Q: The target is a dinitrogenase iron-molybdenum cofactor biosynthesis domain-containing protein from Spirochaetales.

Target sequence: MADKEKTVESSPSKYRVAVASTDGESVNIHYGKSNLFYIYYVDDETGYDLVEKRSVTPVCQDGSHVKSDMEESVKQFKDCKYVVASRIGAGALQALTSSGIISMELPGSIDDAILKVWKYNRVQGLFSNLQSE

Starting minibinder: NPSMRESKTSMADMEMYKRMLLKSMTPSQQRILEKAFAKFARKNAGKLVSIAEMEGFFEEVVRLIKAQ

The two are predicted to dock like this:
């Protein structure tokens, strides 16, 4: 009867955000052109922390990419609720959405982008929680 | 590093936030959000918005959902 920690850590108020960035400070690159994503853990009550720098193969390269590459690309973010880039093409948007990942075009500082994601997540959570059951 | 609880947001940024939210919402959710934003904008016209004011906005959204 003492296993309470497993249920507390699965709250929708705690989630991961993947941010496309070349410098770890700004959202400054197109989703499909980025080879680097900064993964943030966001907790509605305590703030956010960088938890991973994730290297990826850019999906938007001339001559070698097919539609299945986009679907494989989004699997790299299955642990993330949100993906943030300066631009997100229609194919990437469709693939991310189909995988249940919310994507946002939020150029500017990463700090400002995370704040915008947090505000969005708070409202999304209100509708989800109050409309369940 | 910056605490989200110490952040302040302009009303212009709140308008961009409103547009972003509405894109993802059903028509009934949009009506709730528009009402909450209208009340919030009247209360905070021309001011920077703290997290404390944002909590008031979230509470109004809850109230409107429950009033359906």
């Amino acid at each position: 009867m003492a296993d309470k920690e497993k249920t507390v850590e699965s709250s929708p108020s705690k989630y991961r955000v993947a941010v496309a960035s070349t410098d770890g400070e700004s959202v400054n690159i197109h989703y499909g052109k980025s080879n680097l994503f900064y993964i943030y853990y966001v907790d509605d009550e305590t703030g956010y922390d960088l938890v991973e720098k994730r290297s990826v193969t850019p999906v938007c390269q001339d001559g070698s990419h097919v539609k299945s590459d986009m679907e494989e690309s989004v699997k790299q973010f299955k642990d993330c609720k949100y993906v943030v880039a300066s631009r997100i093409g229609a194919g990437a948007l469709q693939a991310l959405t189909s995988s249940g990942i919310i994507s946002m075009e939020l150029p500017g500082s990463i700090d400002d982008a995370i704040l915008k994601v947090w505000k969005y997540n708070r409202v999304q959570g209100l509708f989800s929680n109050l409309q369940s059951e | 590093n910056p605490s989200m609880r110490e952040s302040k947001t302009s009303m212009a940024d709140m308008e961009m936030y409103k547009r972003m939210l509405l894109k993802s919402m059903t028509p009934s959710q949009q009506r709730i959000l528009e009402k909450a934003f209208a009340k919030f904008a009247r209360k905070n016209a021309g001011k920077l918005v703290s997290i404390a004011e944002m909590e008031g906005f979230f509470e109004e959204v809850v109230r409107l959902i429950k009033a359906q």

All structures here are modeled, and every effect on binding is a computed estimate with no experiment behind it.

Quick sanity check on the binder change S24N: predicted gain, loss, or wash?

A: A wash. The binder's S24 rests against target Y120 and hydrogen bonds to it. Asparagine keeps the contact without the hydrogen bond, which suggests that this bond adds little. The starting design remains the reference, the best so far against which each candidate is judged.

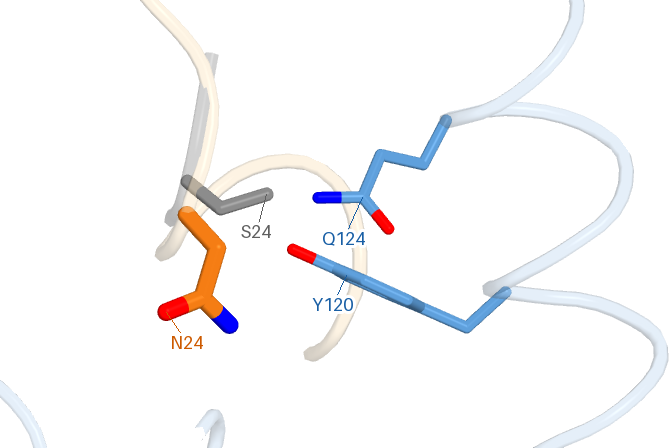
S24N beside target Y120 and Q124, with the old side chain gray, the new one orange and target residues blue. These views use one predicted model apiece and draw its polar contacts as dashes; only those that persist from model to model count as bonds in the text.

Q: With P2K/Y17F, is the binder expected to become less sticky toward the target?

A: No, it is predicted to become stickier. Where P2 only grazes target Y48 and D111, K2 lies against Y48, shares a backbone hydrogen bond with it and forms a salt bridge with D111. Unlike proline, lysine offers a backbone NH and a positive charge. Binder N1 also gains a backbone hydrogen bond to target D49.

Lacking tyrosine's hydroxyl, F17 gives up a hydrogen bond to the backbone of target K119 but touches Y120 as well as K119. Either change could be responsible, and both enter the new reference.

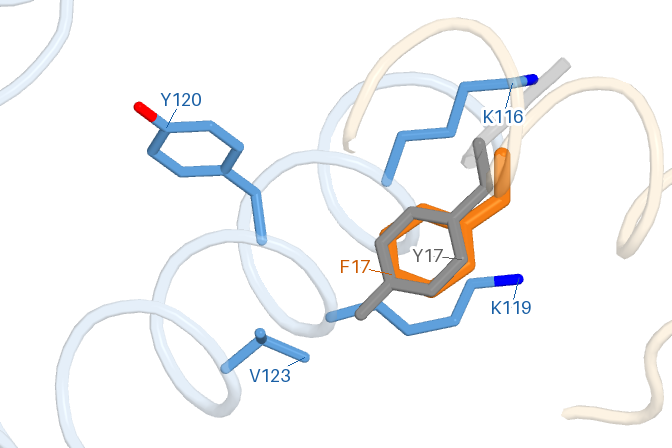
Y17F with target K116, K119, Y120 and V123.

Q: Pick the word for the predicted binding of S24N/I51V: stronger or weaker?

A: Neither; about equal. Serine and asparagine at binder position 24 both lean on target Y120. The shorter V51 loses the contact I51 has with target W118, apparently at little cost. Neither change is kept.

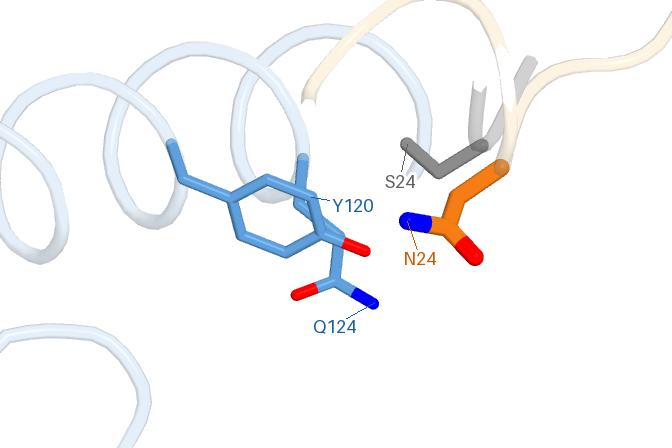
S24N near target Y120 and Q124.

Q: Is E59K predicted to strengthen or weaken binding?

A: Neither; predicted binding stays about the same, and so does the reference. This position in the binder's fourth helix makes no lasting target contact with either side chain, which probably explains why reversing its charge matters so little.

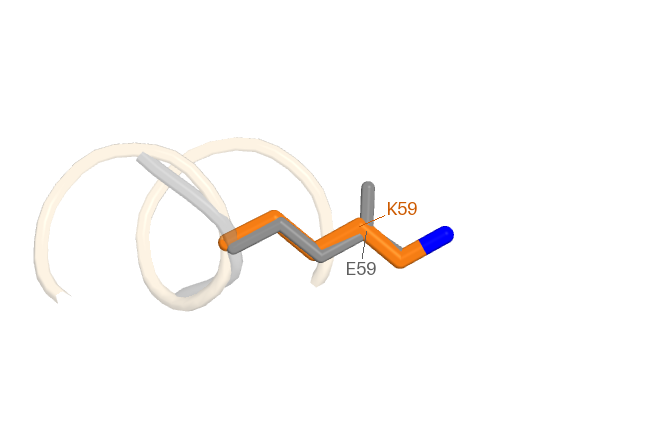
E59K, with no target residue close enough to be drawn.

Q: True or false: M4E/R5P/F17Y/E55D strengthens modeled binding.

A: False; it is predicted to get far weaker, and the candidate cannot be placed reliably on the target. In the reference, binder M4 sits against target Y48 and W118, binder F17 meets target K119 and Y120, and binder E55 pairs with target R122. Binder R5 has no stable partner.

A charge facing aromatic rings, a proline in the first helix, a restored hydroxyl or a shorter acid could each contribute, but their effects cannot be separated. None is carried forward.

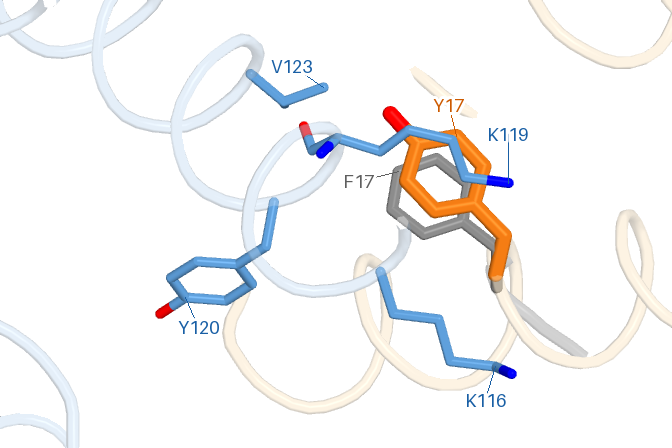
F17Y laid onto the reference pose, with target K116, K119, Y120 and V123.

Q: Does N1P compromise recognition of the target?

A: No, predicted recognition is essentially unaffected. Proline at the binder's tip still touches target D49, though it lacks the backbone hydrogen bond that N1 makes there. That bond seems dispensable, and the reference stands.

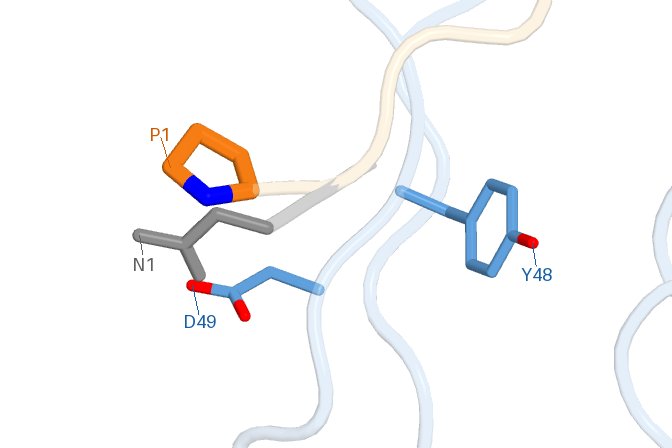
N1P beside target Y48 and D49.

Q: Gain, loss, or wash for T9Y/S24F/Q29I/L64K?

A: A large predicted gain, and this candidate becomes the reference. In a binder loop, T9's hydrogen bond to target K119 gives way to Y9 lying along K119 and bonding to its backbone. Position 24 trades target Y120 for T97. I29 loses Q29's contact with target F127 and its hydrogen bond to Q131, while position 64 has no regular contact before or after.

The binder also shifts on the target. Its K8 gains a backbone hydrogen bond to target K119, and its D13 forms salt bridges with K116 and K119, while its N1 and K2 lose their hydrogen bonds to target D49 and Y48. The new seating may explain the gain, but no single change can take the credit.

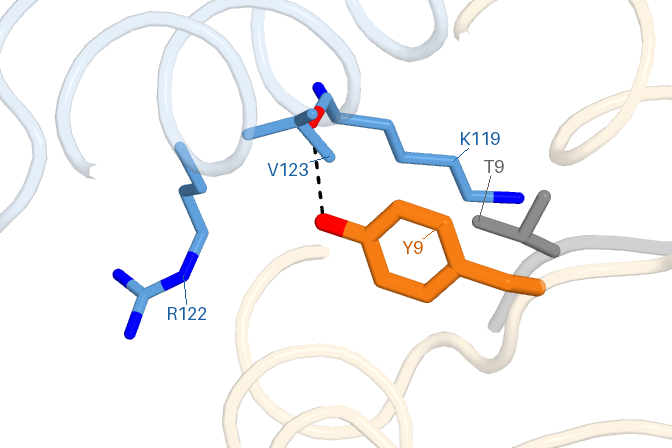
T9Y with target K119, R122 and V123, the old binder laid onto the new pose.

Q: Does M4A/K8E make the binder less sticky in the predictions?

A: Yes, it is predicted to be much less sticky, so the reference holds. From the first helix, M4 nestles among target G47, Y48, L115 and W118, and alanine keeps none of these contacts. E8 merely brushes target K119, without K8's backbone hydrogen bond. Binder F17 and I51 also lose touch with target K116 and W118, respectively. Uncovering a hydrophobic patch is a plausible cause, though K8E may share the blame.

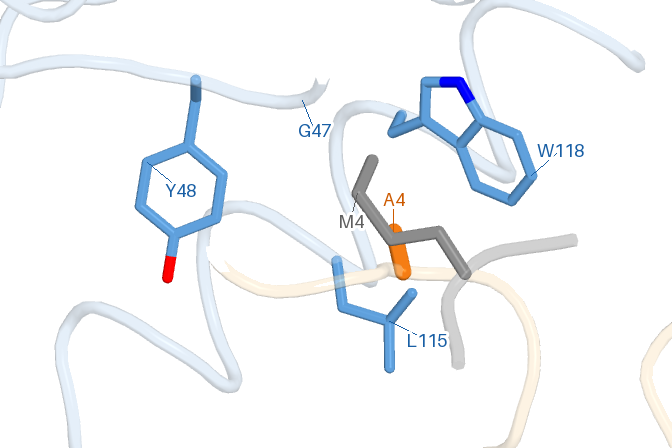
M4A among target G47, Y48, L115 and W118.

Q: Which word fits the modeled binding of N1S/L21R: stronger or weaker?

A: Weaker, by a wide predicted margin, and no dependable bound arrangement emerges. In the reference, which is retained, N1 hydrogen bonds to the backbone of target T46 and touches G47, while L21 in the second helix lies against target Y120 and F127. Putting a charged arginine into that nonpolar contact may be costly, but its effect is not isolated.

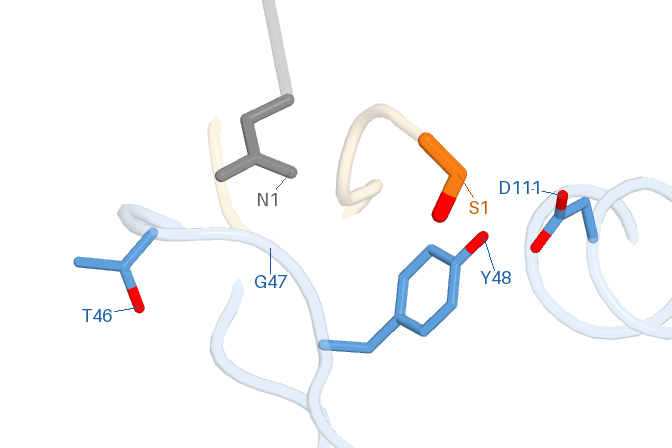
N1S laid onto the reference pose, with target T46, G47, Y48 and D111.

Q: Is L21I/E55W expected to strengthen or weaken binding?

A: It is predicted to weaken it greatly, and is set aside. I21 keeps leucine's contacts with target Y120 and F127 and adds V123. W55 touches target R122 and L126 but cannot make E55's salt bridge to R122.

Elsewhere, binder F24 gains a backbone hydrogen bond to target Q131, and binder E59 and V62 reach target L126, yet binder K8 and Y9 lose their hydrogen bonds to target K119. The lost polar pairings may outweigh the added packing.

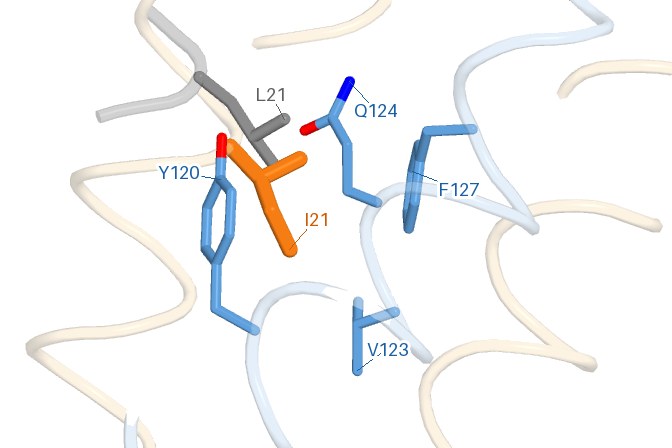
L21I with target Y120, V123, Q124 and F127.

Q: True or false: F58W strengthens predicted binding.

A: False; predicted binding gets weaker, and the reference keeps F58. This fourth-helix residue sits against target V123 and F127. Tryptophan keeps both and adds L126, so the contacts alone do not explain the loss. The larger ring may simply fit less comfortably.

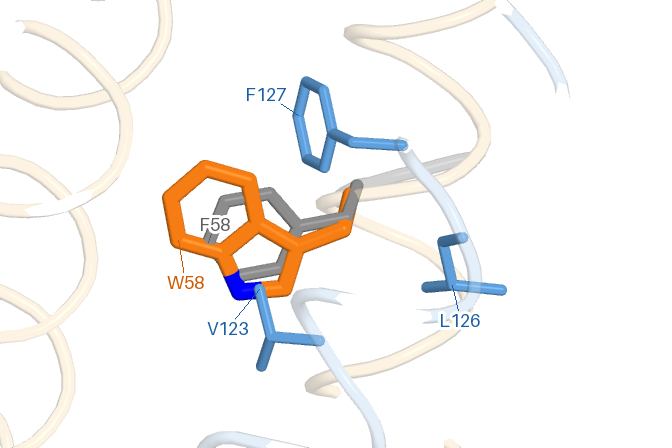
F58W against target V123, L126 and F127.

Q: Does R5I compromise recognition?

A: No, computed recognition is about the same. R5 forms a salt bridge with target E45, whereas isoleucine only skims target D44, E45 and W118. Salt bridges must compete with water, and this one may bring little net benefit. The reference is unchanged.

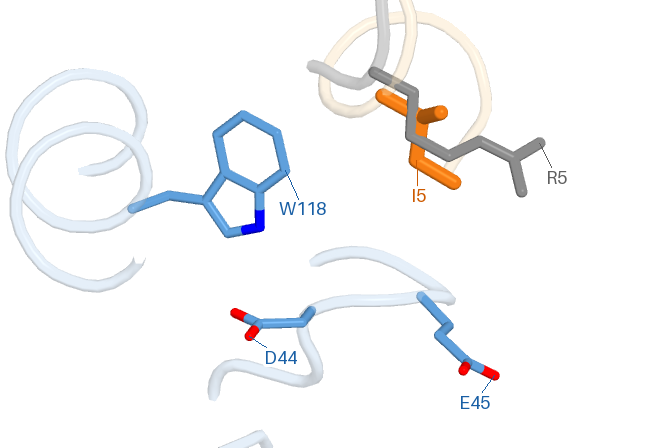
R5I near target D44, E45 and W118.

Q: A quick check on F17W/V61W: gain, loss, or wash?

A: A large predicted loss, with no trustworthy placement of the binder. In the reference, F17 fits against target K116, K119 and Y120, and binder V61 meets target F127. Tryptophan may be too bulky at either site or both, and neither change is adopted.

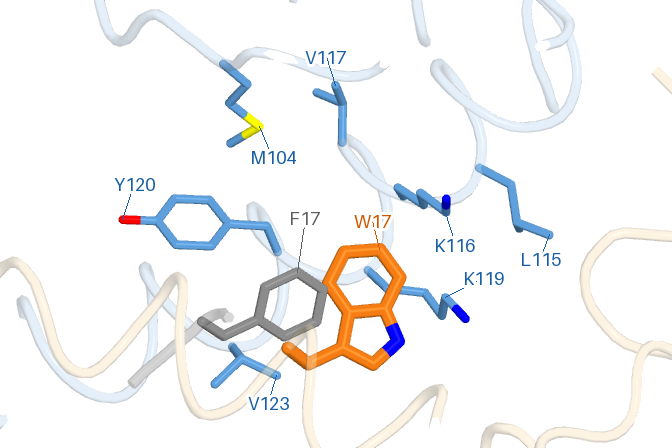
F17W laid onto the reference pose, with target residues including K116, K119, Y120 and V123.

Q: With N1L/M4E/K8W/V62L, does the binder become less sticky?

A: Yes, far less sticky by prediction, so the reference stays. L1 exchanges N1's hold on target T46 and G47 for a glancing contact with Y48, and E4 loses methionine's whole patch around target W118. W8 preserves the backbone hydrogen bond to target K119, while L62 adds target L126 to valine's F127 and L130.

Binder E6 picks up target L115, but binder D13, F17 and I51 lose their links to target K119, K116 and W118, respectively. Removing M4 is again a suspect, though other changes accompany it.

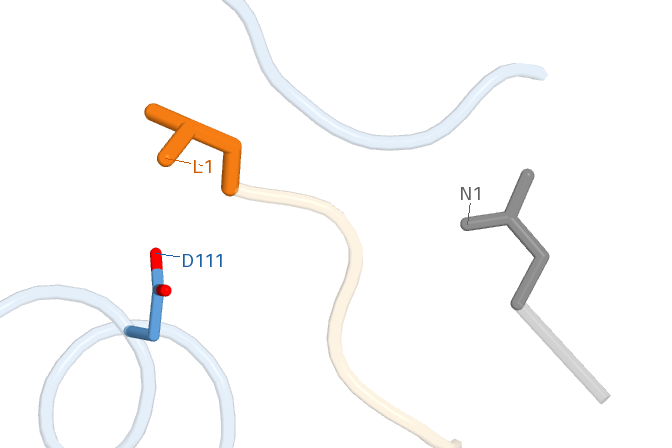
N1L with target D111, the old binder laid onto the new pose.

Q: Stronger or weaker: which describes the binding of L21F/K23A?

A: Much weaker in the prediction, and the candidate is dropped. F21 reaches target V123 and Q124 in addition to leucine's partners, Y120 and F127. A23 loses lysine's faint contact with target L93, and binder F17 parts from target K116. The contacts offer no clear account of so large a loss, although a ring at position 21 might disturb how the second helix sits.

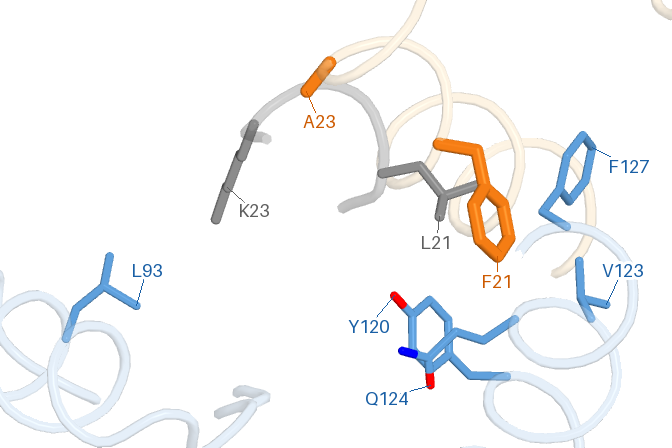
L21F/K23A with target L93, Y120, V123, Q124 and F127.

Q: Is Y9T predicted to strengthen or weaken binding?

A: It is predicted to strengthen it, making this the new reference. The restored threonine hydrogen bonds to target K119, replacing tyrosine's packing and its bond to that residue's backbone. Binder I51 and M54 now touch target K119, and binder D13 settles against target K116. In exchange, D13 loses its salt bridge to K119, and binder M16 and F17 leave K116.

The smaller residue may let the fourth helix approach K119. The result also suggests that the earlier gain from T9Y/S24F/Q29I/L64K comes from somewhere among the other three changes.

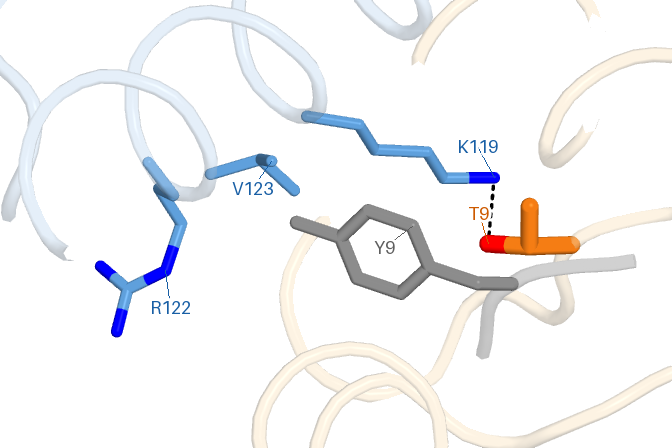
Y9T beside target K119, R122 and V123.

Q: True or false: M4K/M54Y/E55I/V61W strengthens binding.

A: False; modeled binding is far weaker, and the reference is kept. K4 loses methionine's contacts with target G47, Y48, L115 and W118. Y54 retains target K119 and V123 and adds a hydrogen bond to the K119 backbone. I55 touches target W118 and R122 without glutamate's salt bridge, and W61 loses valine's contact with target F127.

The binder also moves, breaking the pairing of its R5 with target E45. New hydrogen bonds from binder S7 and F24 to target K119 and Q131 apparently cannot make up for these losses.

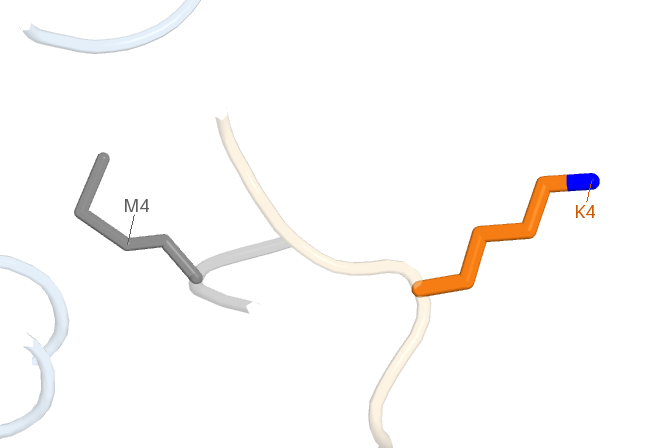
M4K, the old binder laid onto the new pose, with no target residue close enough to be drawn.

Q: Does V61I compromise recognition of the target?

A: No, predicted recognition is essentially unchanged. Both side chains rest on target F127, although binder L21 loses contact with target V123. There seems to be room for one extra carbon but no reward for it, so the reference keeps valine.

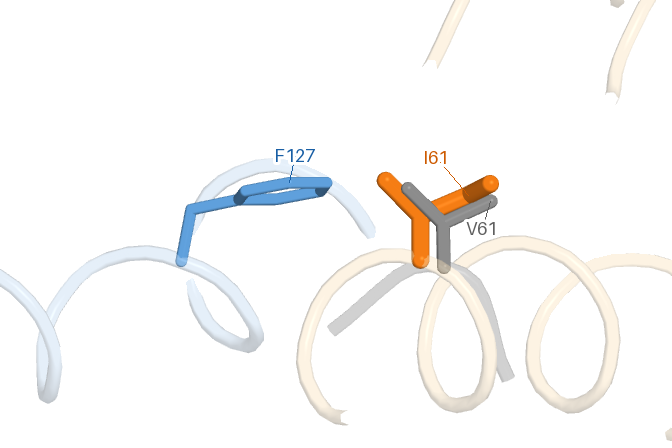
V61I against target F127.

Q: Which design comes out best overall?

A: The one carrying P2K/Y17F/S24F/Q29I/L64K, with position 9 back to threonine. It is predicted to bind far better than the start, and its interface is modeled with confidence.

Final sequence: NKSMRESKTSMADMEMFKRMLLKFMTPSIQRILEKAFAKFARKNAGKLVSIAEMEGFFEEVVRKIKAQ

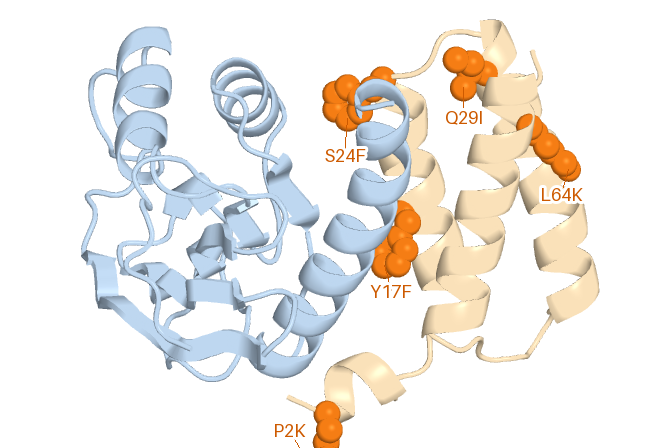
The final complex, target pale blue and binder pale orange, with side chains that differ from the start as orange spheres.

Q: What does this target want from a binder?

A: The predictions favor well-fitted hydrophobic side chains along the target's helical stretch from L115 to L130. Binder M4 covers the patch formed by target G47, Y48, L115 and W118. Binder F17, M20 and L21 gather around target Y120, while binder L21, F58, V61, V62 and I65 surround target F127. Polar partners complete the fit: acids at binder positions 13 and 55 for target K116 and R122, and threonine in preference to tyrosine at position 9 for target K119.

They disfavor tryptophan at binder position 58. Less certainly, because these changes come in combinations, they argue against a small or charged residue at 4, replacing L21, tryptophan at 17 or 61, and giving up E55. The single changes at binder positions 1, 5 and 59 make little difference. Overall, the predictions favor keeping the snug nonpolar fit and its flanking charge pairs over adding bulk for extra contact.